A binder at this site faces a mixed chemical problem: it must accommodate polar loops, exposed aromatic rings and acidic helical side chains on a single surface. The target was the 2,3-diphosphoglycerate-independent phosphoglycerate mutase of Adhaeribacter, possibly one domain of it.

Target sequence: MKKIVLTVTLILSFWLIYLPGQASNTFPFQQNKSQITVVYLVRHAEKVTANPNEQDPDLTSAGYARAQALQKYLQNTPIDGFLASPYKRTRLTLEPLAAGREISTYPAHGYAALKKLINEKYAGKTVIVAGHSNTLLDIIETLGAAKPVPAIADAKYDYIFKITLRPGKKAKVETATFGTPTS

Starting minibinder, 66 residues: MTEAERERMRIMQTDEFKKHFEEYKEEKEERRKEKKKEKGEDDDGNDELDEEELLREFTEAYFFPK

Co-folded model of the target and the binder:
């Protein structure tokens, strides 16, 4: 009878030292709350300008070469989504990189809808957005980052912007160039 | 006034265009306030946004994406 009581006391004392509930409810939620969303942004590649009345021109040969250079620049970057404005030139710029994967259309206007799409469908993922020299910087600001440059010149096709979004943190923007340099 | 100019003016009167412009204005105002906060300045409204200029910028990007 006293040997059994002593054994039970040791088990209970050891069990109290190893209280099962104190670690499990804290660590998983704290360690896994952050989602990192990455958004690449590029202007469409070089477009045909021979007809000034054409609203949806094709790419030039230099433009198709730039689309290939974009694929090469990002060839080792996993990309979960491809977003083009509703123009041929933005879609064509992404086609080599997409490699037959779906290129989704975002509205050319109302960048709040684009922000919502990215935050809802692509949270914790990597997407690329093809846009225009007079829209990209506003899109970047809508996503919560400071303008990385004051303007994108009409002949400037070689910028690539990378936005890093972390919940509760200011968005980070980085600027690089790809392909044949443009001014 | 050309037919293209008339059509653009018609589109500017639509609820969709006006909604997108209101969203654009709200975003610009939020960035203005954020920049003042980063500089440690109070928002006393002395650098309020020029709505006519915002409309011109928004309209240009809306119809003439480059």
């Amino acid at each position: 009878m006293k040997k059994i009581v002593l054994t039970v006391t040791l088990i209970l004392s050891f069990w109290l030292i190893y209280l099962p509930g104190q670690a499990s409810n804290t660590f998983p939620f704290q360690q896994n709350k952050s989602q990192i969303t990455v958004v690449y942004l590029v202007r469409h590649a070089e477009k045909v300008t021979a007809n000034p009345n054409e609203q949806d021109p094709d790419l030039t040969s230099a433009g198709y070469a730039r689309a290939q250079a974009l694929q090469k620049y990002l060839q080792n970057t996993p990309i979960d989504g491809f977003l083009a404005s509703p123009y041929k030139r933005t879609r064509l710029t992404l086609e080599p990189l997409a490699a037959g994967r779906e290129i989704s259309t975002y509205p050319a206007h109302g960048y709040a809808a684009l922000k919502k799409l990215i935050n809802e469908k692509y949270a914790g993922k990597t997407v690329i957005v093809a846009g225009h020299s007079n829209t990209l910087l506003d899109i970047i600001e809508t996503l919560g980052a400071a303008k990385p440059v004051p303007a994108i010149a009409d002949a400037k096709y070689d910028y690539i912007f990378k936005i890093t979004l972390r919940p509760g943190k200011k968005a980070k923007v980085e600027t690089a160039t790809f392909g044949t340099p443009t001014s | 006034m050309t037919e293209a100019e008339r059509e653009r003016m018609r589109i500017m009167q639509t609820d969709e265009f006006k909604k997108h412009f209101e969203e654009y204005k709200e975003e610009k105002e939020e960035r203005r306030k954020e920049k003042k906060k980063e500089k440690g300045e109070d928002d006393d409204g002395n650098d309020e946004l020029d709505e006519e200029e915002l409309l011109r910028e928004f309209t240009e990007a809306y119809f003439f994406p480059k």

All structures and outcomes were computed by prediction, and none was measured in an assay. Each step began from the best design so far. Throughout, mutated residues are the binder's, and the residues they touch are the target's.

The first step changed His20 to Ser, Glu23 to Tyr, Glu27 to Leu and Pro65 to Asn. In helix 2, His20 had rested on His109 and Gly110, Glu23 had grazed Gly110 and Ala112, and Glu27 had met Thr142. Pro65, in the terminal loop, had lain against Tyr87 and His132, its backbone hydrogen-bonded to Arg89. With these mutations, predicted binding weakened sharply. No reliable pose emerged, so the cause could not be located.

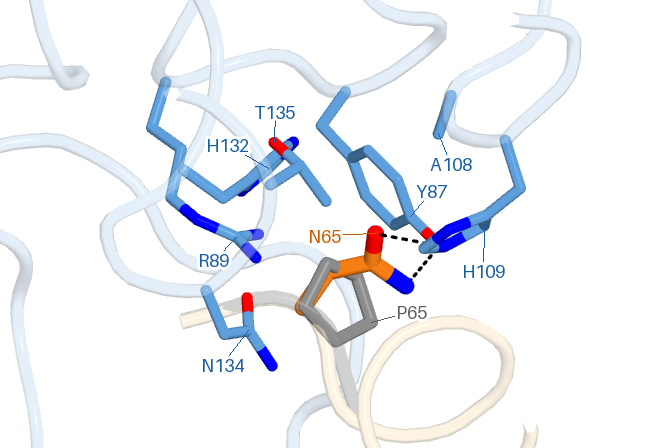
Pro65 to Asn near target Tyr87, Arg89 and His132, with the old side chain gray, the new one orange and target residues blue. The close-ups each come from a single predicted structure, whose polar contacts are dashed; some don't hold up in repeat predictions, and the text doesn't count them.

Step 2 changed Glu60, which brushed Asn134 from helix 3, to Asp. When this mutation was introduced, the computed verdict was essentially no change. The shorter side chain hydrogen-bonded to Asn134, apparently to little advantage, and was not kept.

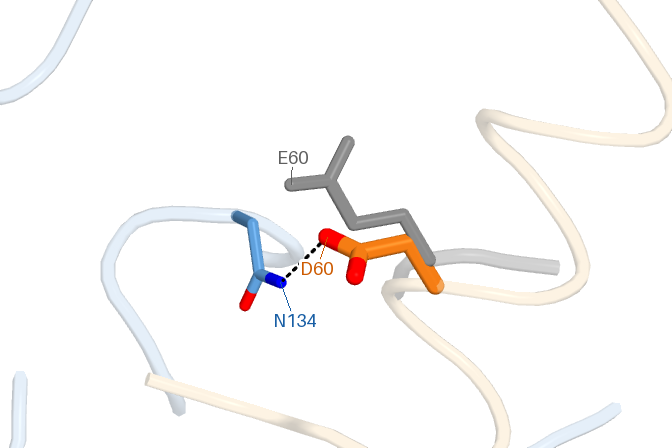
Glu60 to Asp beside target Asn134.

Step 3 changed Glu34 to Asp, Glu38 to Pro, Tyr62 to Glu and Pro65 to Thr. Glu34 had lacked a steady partner, Glu38 had formed a salt bridge with Lys170, Tyr62 had leaned on His109, and Pro65 on Tyr87 and His132. Following these mutations, the modelled complex showed severely impaired binding. Its pose was uncertain; a proline within helix 2 or the loss of ring packing could have contributed.

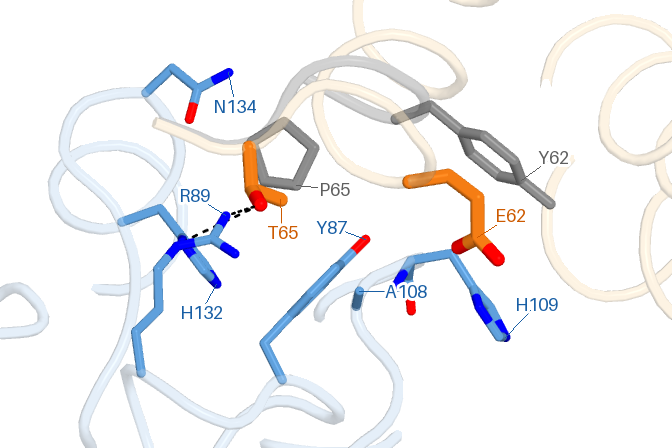
Pro65 to Thr and Tyr62 to Glu near target Tyr87, His109 and His132.

Step 4 changed Tyr24 to Leu, Lys28 to Arg, Arg31 to Tyr and Ala61 to Met. Tyr24 had grazed Asp138, Lys28 had paired with Asp138 and Glu141, Arg31 had paired with Glu141, and Ala61 had touched Asn134. The variant was predicted to bind far less tightly than the best design so far. Arg28 kept the salt bridges, Tyr31 met Glu141 and Ala146, and Met61 reached Asn134, Thr135 and Asp138, while binder Lys66 lost its bond to the Ser133 backbone. These contacts did not clearly explain so large a decline.

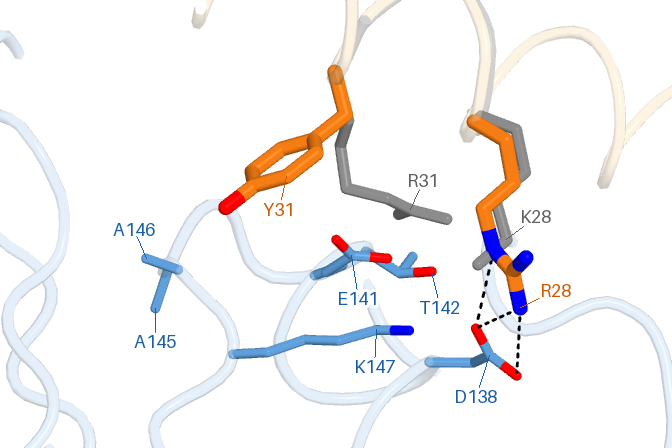
Lys28 to Arg and Arg31 to Tyr near target Asp138, Glu141 and Ala146.

Step 5 changed Glu23 to Lys, Glu60 to Arg, Ala61 to Gly and Lys66 to His. Glu23 had lain near Ala112, and Glu60 and Ala61 by Asn134. The terminal Lys66 had paired with Asp154 and hydrogen-bonded through its backbone to Arg43, His44, Ser133 and Asn134. What these mutations did was greatly reduce predicted binding. No dependable pose remained, perhaps because the terminal network or the helix leading into it was disturbed.

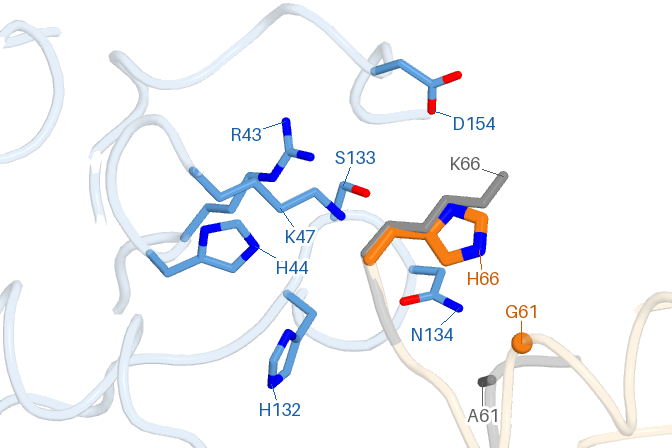
Lys66 to His and Ala61 to Gly near target Arg43, Asn134 and Asp154.

Step 6 changed His20, which lay on His109 and Gly110, to Ala. With this mutation, predicted binding held steady. Ala20 made no lasting contact, while binder Tyr24 engaged Tyr111 and Asp138. The histidine seemed dispensable, but the starting design stayed in place.

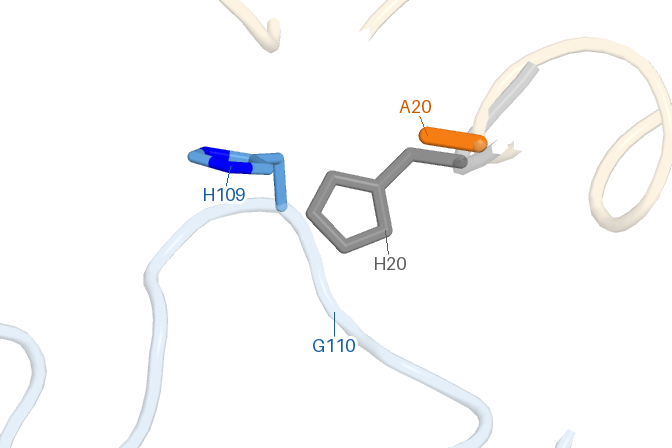
His20 to Ala beside target His109 and Gly110.

Step 7 changed Glu27 to Asn, Arg31 to Glu, Glu34 to Met and Ala61 to Leu. Glu27 had touched Thr142, Arg31 had paired with Glu141, and Ala61 had met Asn134; Glu34 had been free. Once these were introduced, the computed verdict was severe impairment. The binder could not be placed reliably. Repulsion between Glu31 and target Glu141 was one possible cause.

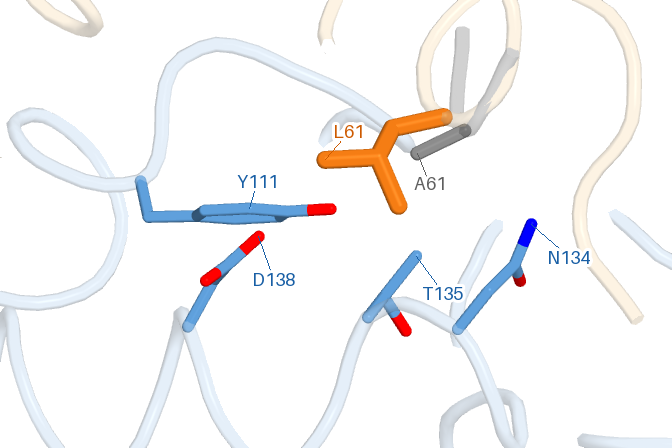
Ala61 to Leu near target Asn134, Thr135 and Asp138.

Step 8 changed His20 to Pro, Arg31 to Leu, Ala61 to Ile and Lys66 to Arg, whose former partners included His109, Glu141, Asn134 and Asp154, respectively. Following these mutations, the modelled complex showed roughly unchanged binding. Pro20 still touched His109, Leu31 rested on Glu141, and Ile61 met His109 and Thr135. Arg66 lost the Asp154 salt bridge and the bond to the Ser133 backbone but kept its other backbone hydrogen bonds, which may have mattered more.

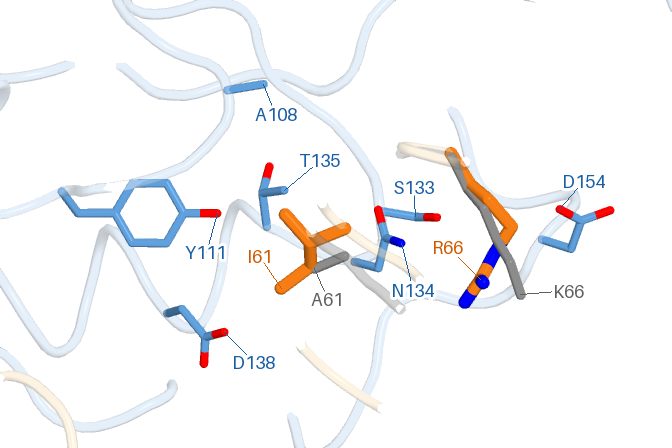
Lys66 to Arg and Ala61 to Ile near target Ser133, Asn134, Thr135 and Asp154.

Step 9 changed His20 to Tyr, Glu60 to Ser, Phe63 to Ser and Pro65 to Ala. His20 had lain on His109 and Pro65 on Tyr87 and His132, whereas Glu60 had only skimmed Asn134, and Phe63 had grazed Gln55. The variant was predicted to bind much less tightly than the best design so far. It had no credible pose, like the earlier variants lacking Pro65, although that mutation was not isolated.

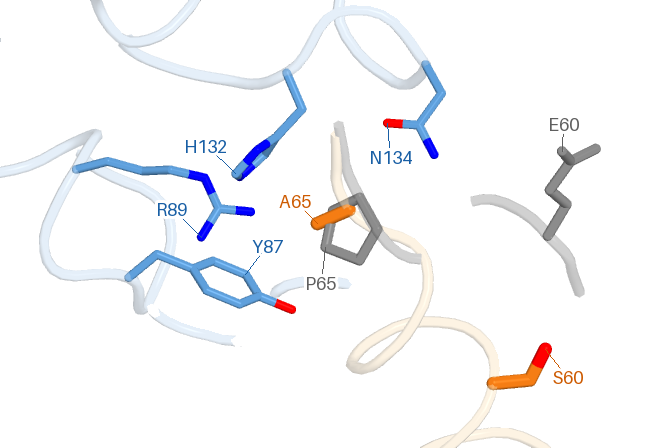
Pro65 to Ala and Glu60 to Ser near target Tyr87, His132 and Asn134.

Step 10 changed Arg31, a salt-bridge partner of Glu141, to Val. Its effect was to leave predicted binding about as it was. Val31 still lay against Glu141, and binder His20 and Phe58 gained contacts with His109, suggesting that this charge pair was expendable.

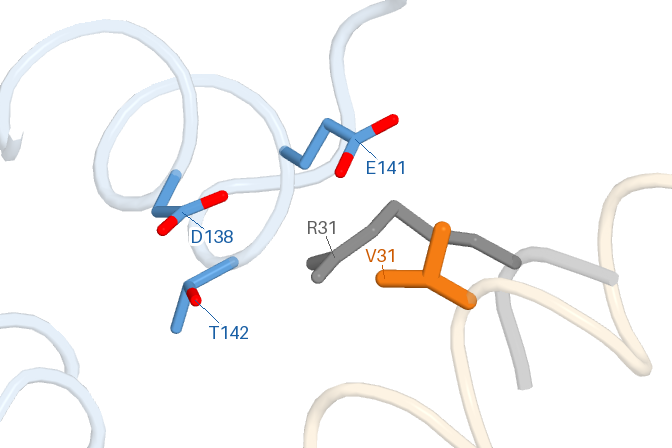
Arg31 to Val near target Asp138, Glu141 and Thr142.

Step 11 changed Lys28 to Met, Arg31 to Val, Asp42 to Pro and Lys66 to Arg. The basic residues had paired with Asp138, Glu141 and Asp154, while Asp42, in a loop, had no steady partner. With these mutations, computed binding held about level. Met28 only grazed Asp138 and Thr142, Val31 touched Glu141, and Arg66 kept the Asp154 pairing. A new salt bridge from binder Glu27 to Lys115 may have helped offset those lost.

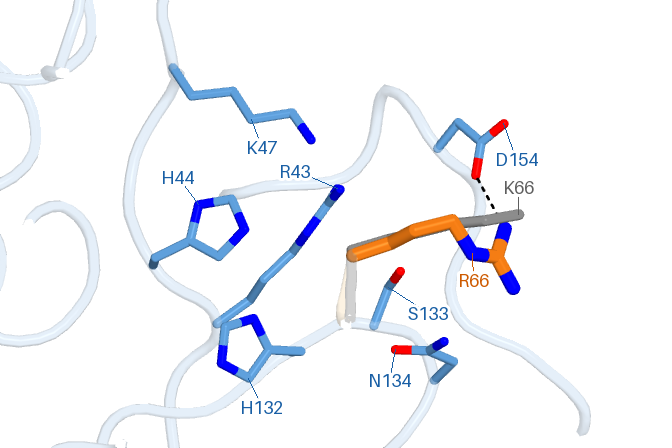
Lys66 to Arg near target Arg43, His44 and Asp154.

Step 12 changed Glu23 to Arg, Arg31 to Tyr, Phe64 to Tyr and Pro65 to Leu. Glu23 had brushed Ala112, Arg31 had paired with Glu141, the Phe64 backbone had bonded to Asn134, and Pro65 had met Tyr87 and His132. When these were introduced, the predicted verdict was a large impairment. No trustworthy pose formed, possibly because proline had helped hold the terminal loop in shape.

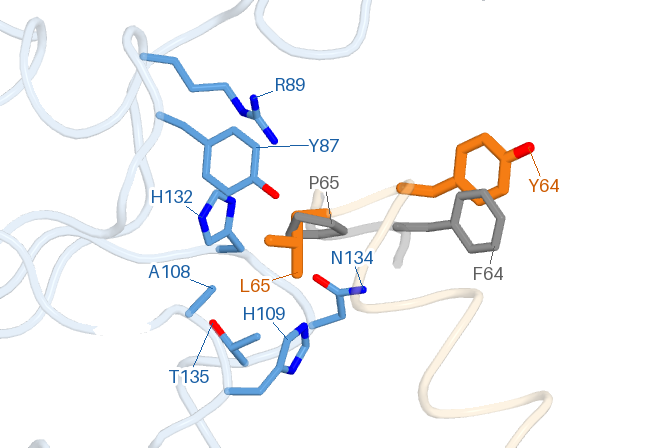
Pro65 to Leu and Phe64 to Tyr near target Tyr87, His132 and Asn134.

Step 13, still from the starting design, changed Arg31 to Ile, Glu57 to Lys, Glu60 to Asp and Lys66 to Arg. Arg31 and Lys66 had paired with Glu141 and Asp154, Glu60 had skimmed Asn134, and Glu57 had been free. Following these mutations, the modelled complex showed improved binding, and all four were carried forward. Ile31 rested on Glu141, Asp60 hydrogen-bonded to Asn134, and Arg66 kept the backbone network without the salt bridge. Lys57 sat near the like-charged Lys147, and binder Tyr24 engaged Tyr111 and Asp138. Several of these contacts had appeared before without benefit, so no single mutation could be credited.

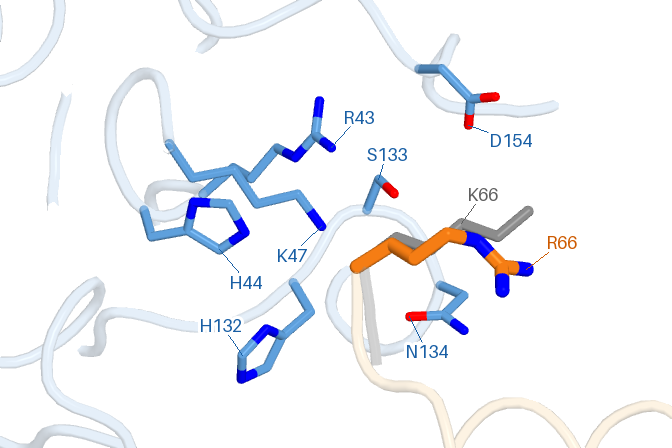
Lys66 to Arg near target Arg43, His44, Ser133 and Asn134.

Step 14 changed Glu3 to Pro, His20 to Asp, Lys39 to Arg and Glu52 to Asp; only His20 had a steady partner, His109. The variant was predicted to bind about as tightly as the best design so far, and was not kept. None of the new residues held a contact, and binder Arg66 lost a hydrogen bond to Ser133. The mutated positions appeared peripheral.

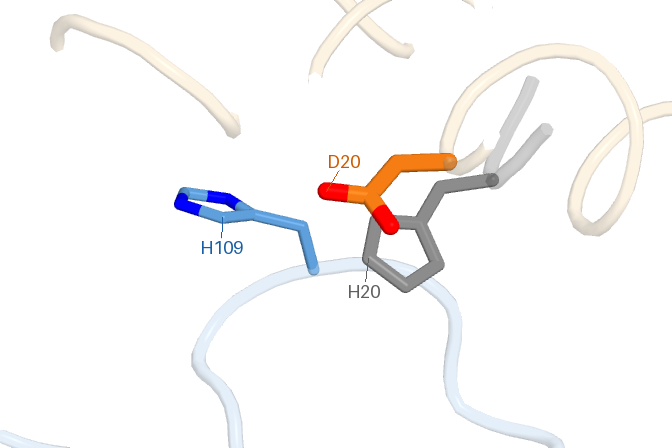
His20 to Asp beside target His109.

Step 15 changed Tyr24, which lay against Tyr111 and hydrogen-bonded to Asp138, to Phe. What this did was leave expected binding much as it was, so tyrosine stayed. The ring still met Tyr111, and binder Lys57 paired with Asp138, suggesting that the hydroxyl was replaceable.

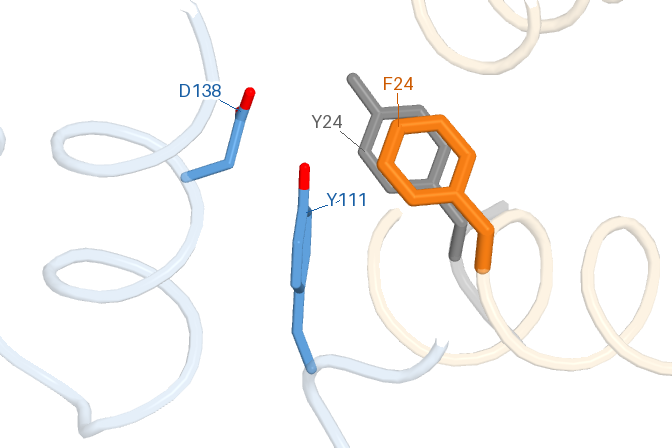
Tyr24 to Phe beside target Tyr111 and Asp138.

Step 16 changed Glu27, by then hydrogen-bonded to Thr142, to Val. With this mutation, predicted binding improved, and valine was carried forward. Val27 nestled against Glu141 and Thr142. Binder His20 and Glu23 gained packing on Gly110 and Ala112, although Tyr24 lost its hydrogen bond to Asp138 and Lys35 its salt bridge to Glu141. A compact nonpolar group probably suited this acidic stretch better than another carboxylate.

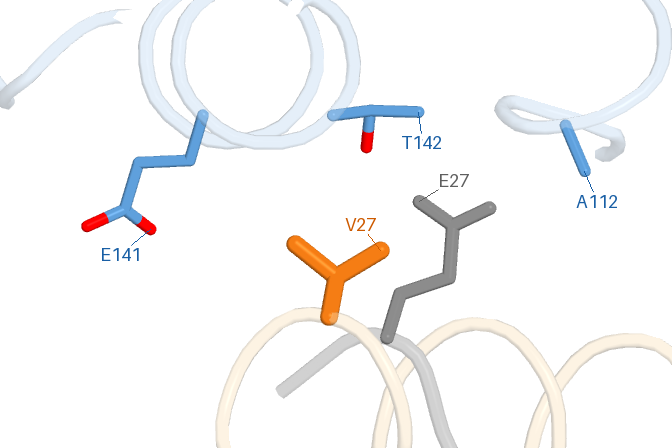
Glu27 to Val near target Ala112, Glu141 and Thr142.

Step 17 changed Glu23 to Ala, Val27 to Lys, Lys28 to Glu and Pro65 to Leu. Glu23 had touched Ala112, Val27 and Lys28 had engaged the helix bearing Glu141, and Pro65 had met Tyr87 and His132. Once these were introduced, the computed verdict was severe impairment, and they were discarded. The pose was unresolved; losing the proline or valine, or reversing the charge at position 28, were all plausible causes.

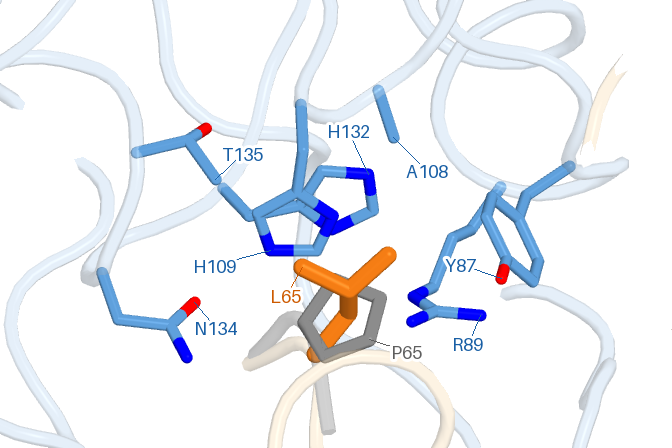
Pro65 to Leu near target Tyr87, Arg89 and His132.

The best design overall came from step 16 and was predicted to bind far better than the start. It carried Glu27 to Val, Arg31 to Ile, Glu57 to Lys, Glu60 to Asp and Lys66 to Arg.

Final sequence: MTEAERERMRIMQTDEFKKHFEEYKEVKEEIRKEKKKEKGEDDDGNDELDEEELLRKFTDAYFFPR

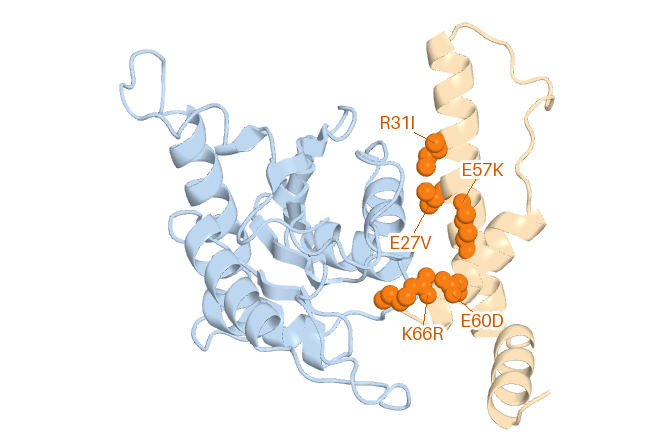
The final complex, with the target pale blue, the binder pale orange and side chains that differ from the start as orange spheres.

The predictions favored a binder that held two regions of the target. In the terminal loop, they favored Pro65 against Tyr87 and His132, followed by Lys or Arg at 66 with its backbone bonded to Arg43, His44, Ser133 and Asn134. Along helix 2, they favored valine at 27, the only isolated improvement, and accepted Val, Leu or Ile at 31 against Glu141 and either Tyr or Phe at 24 against Tyr111. Binder Lys28 complemented Asp138 and Glu141, though a variant with methionine there held level, and position 20 was permissive. The predictions argued against replacing Pro65 or placing acidic side chains at 28 or 31: every such variant fared far worse, although each also carried other mutations.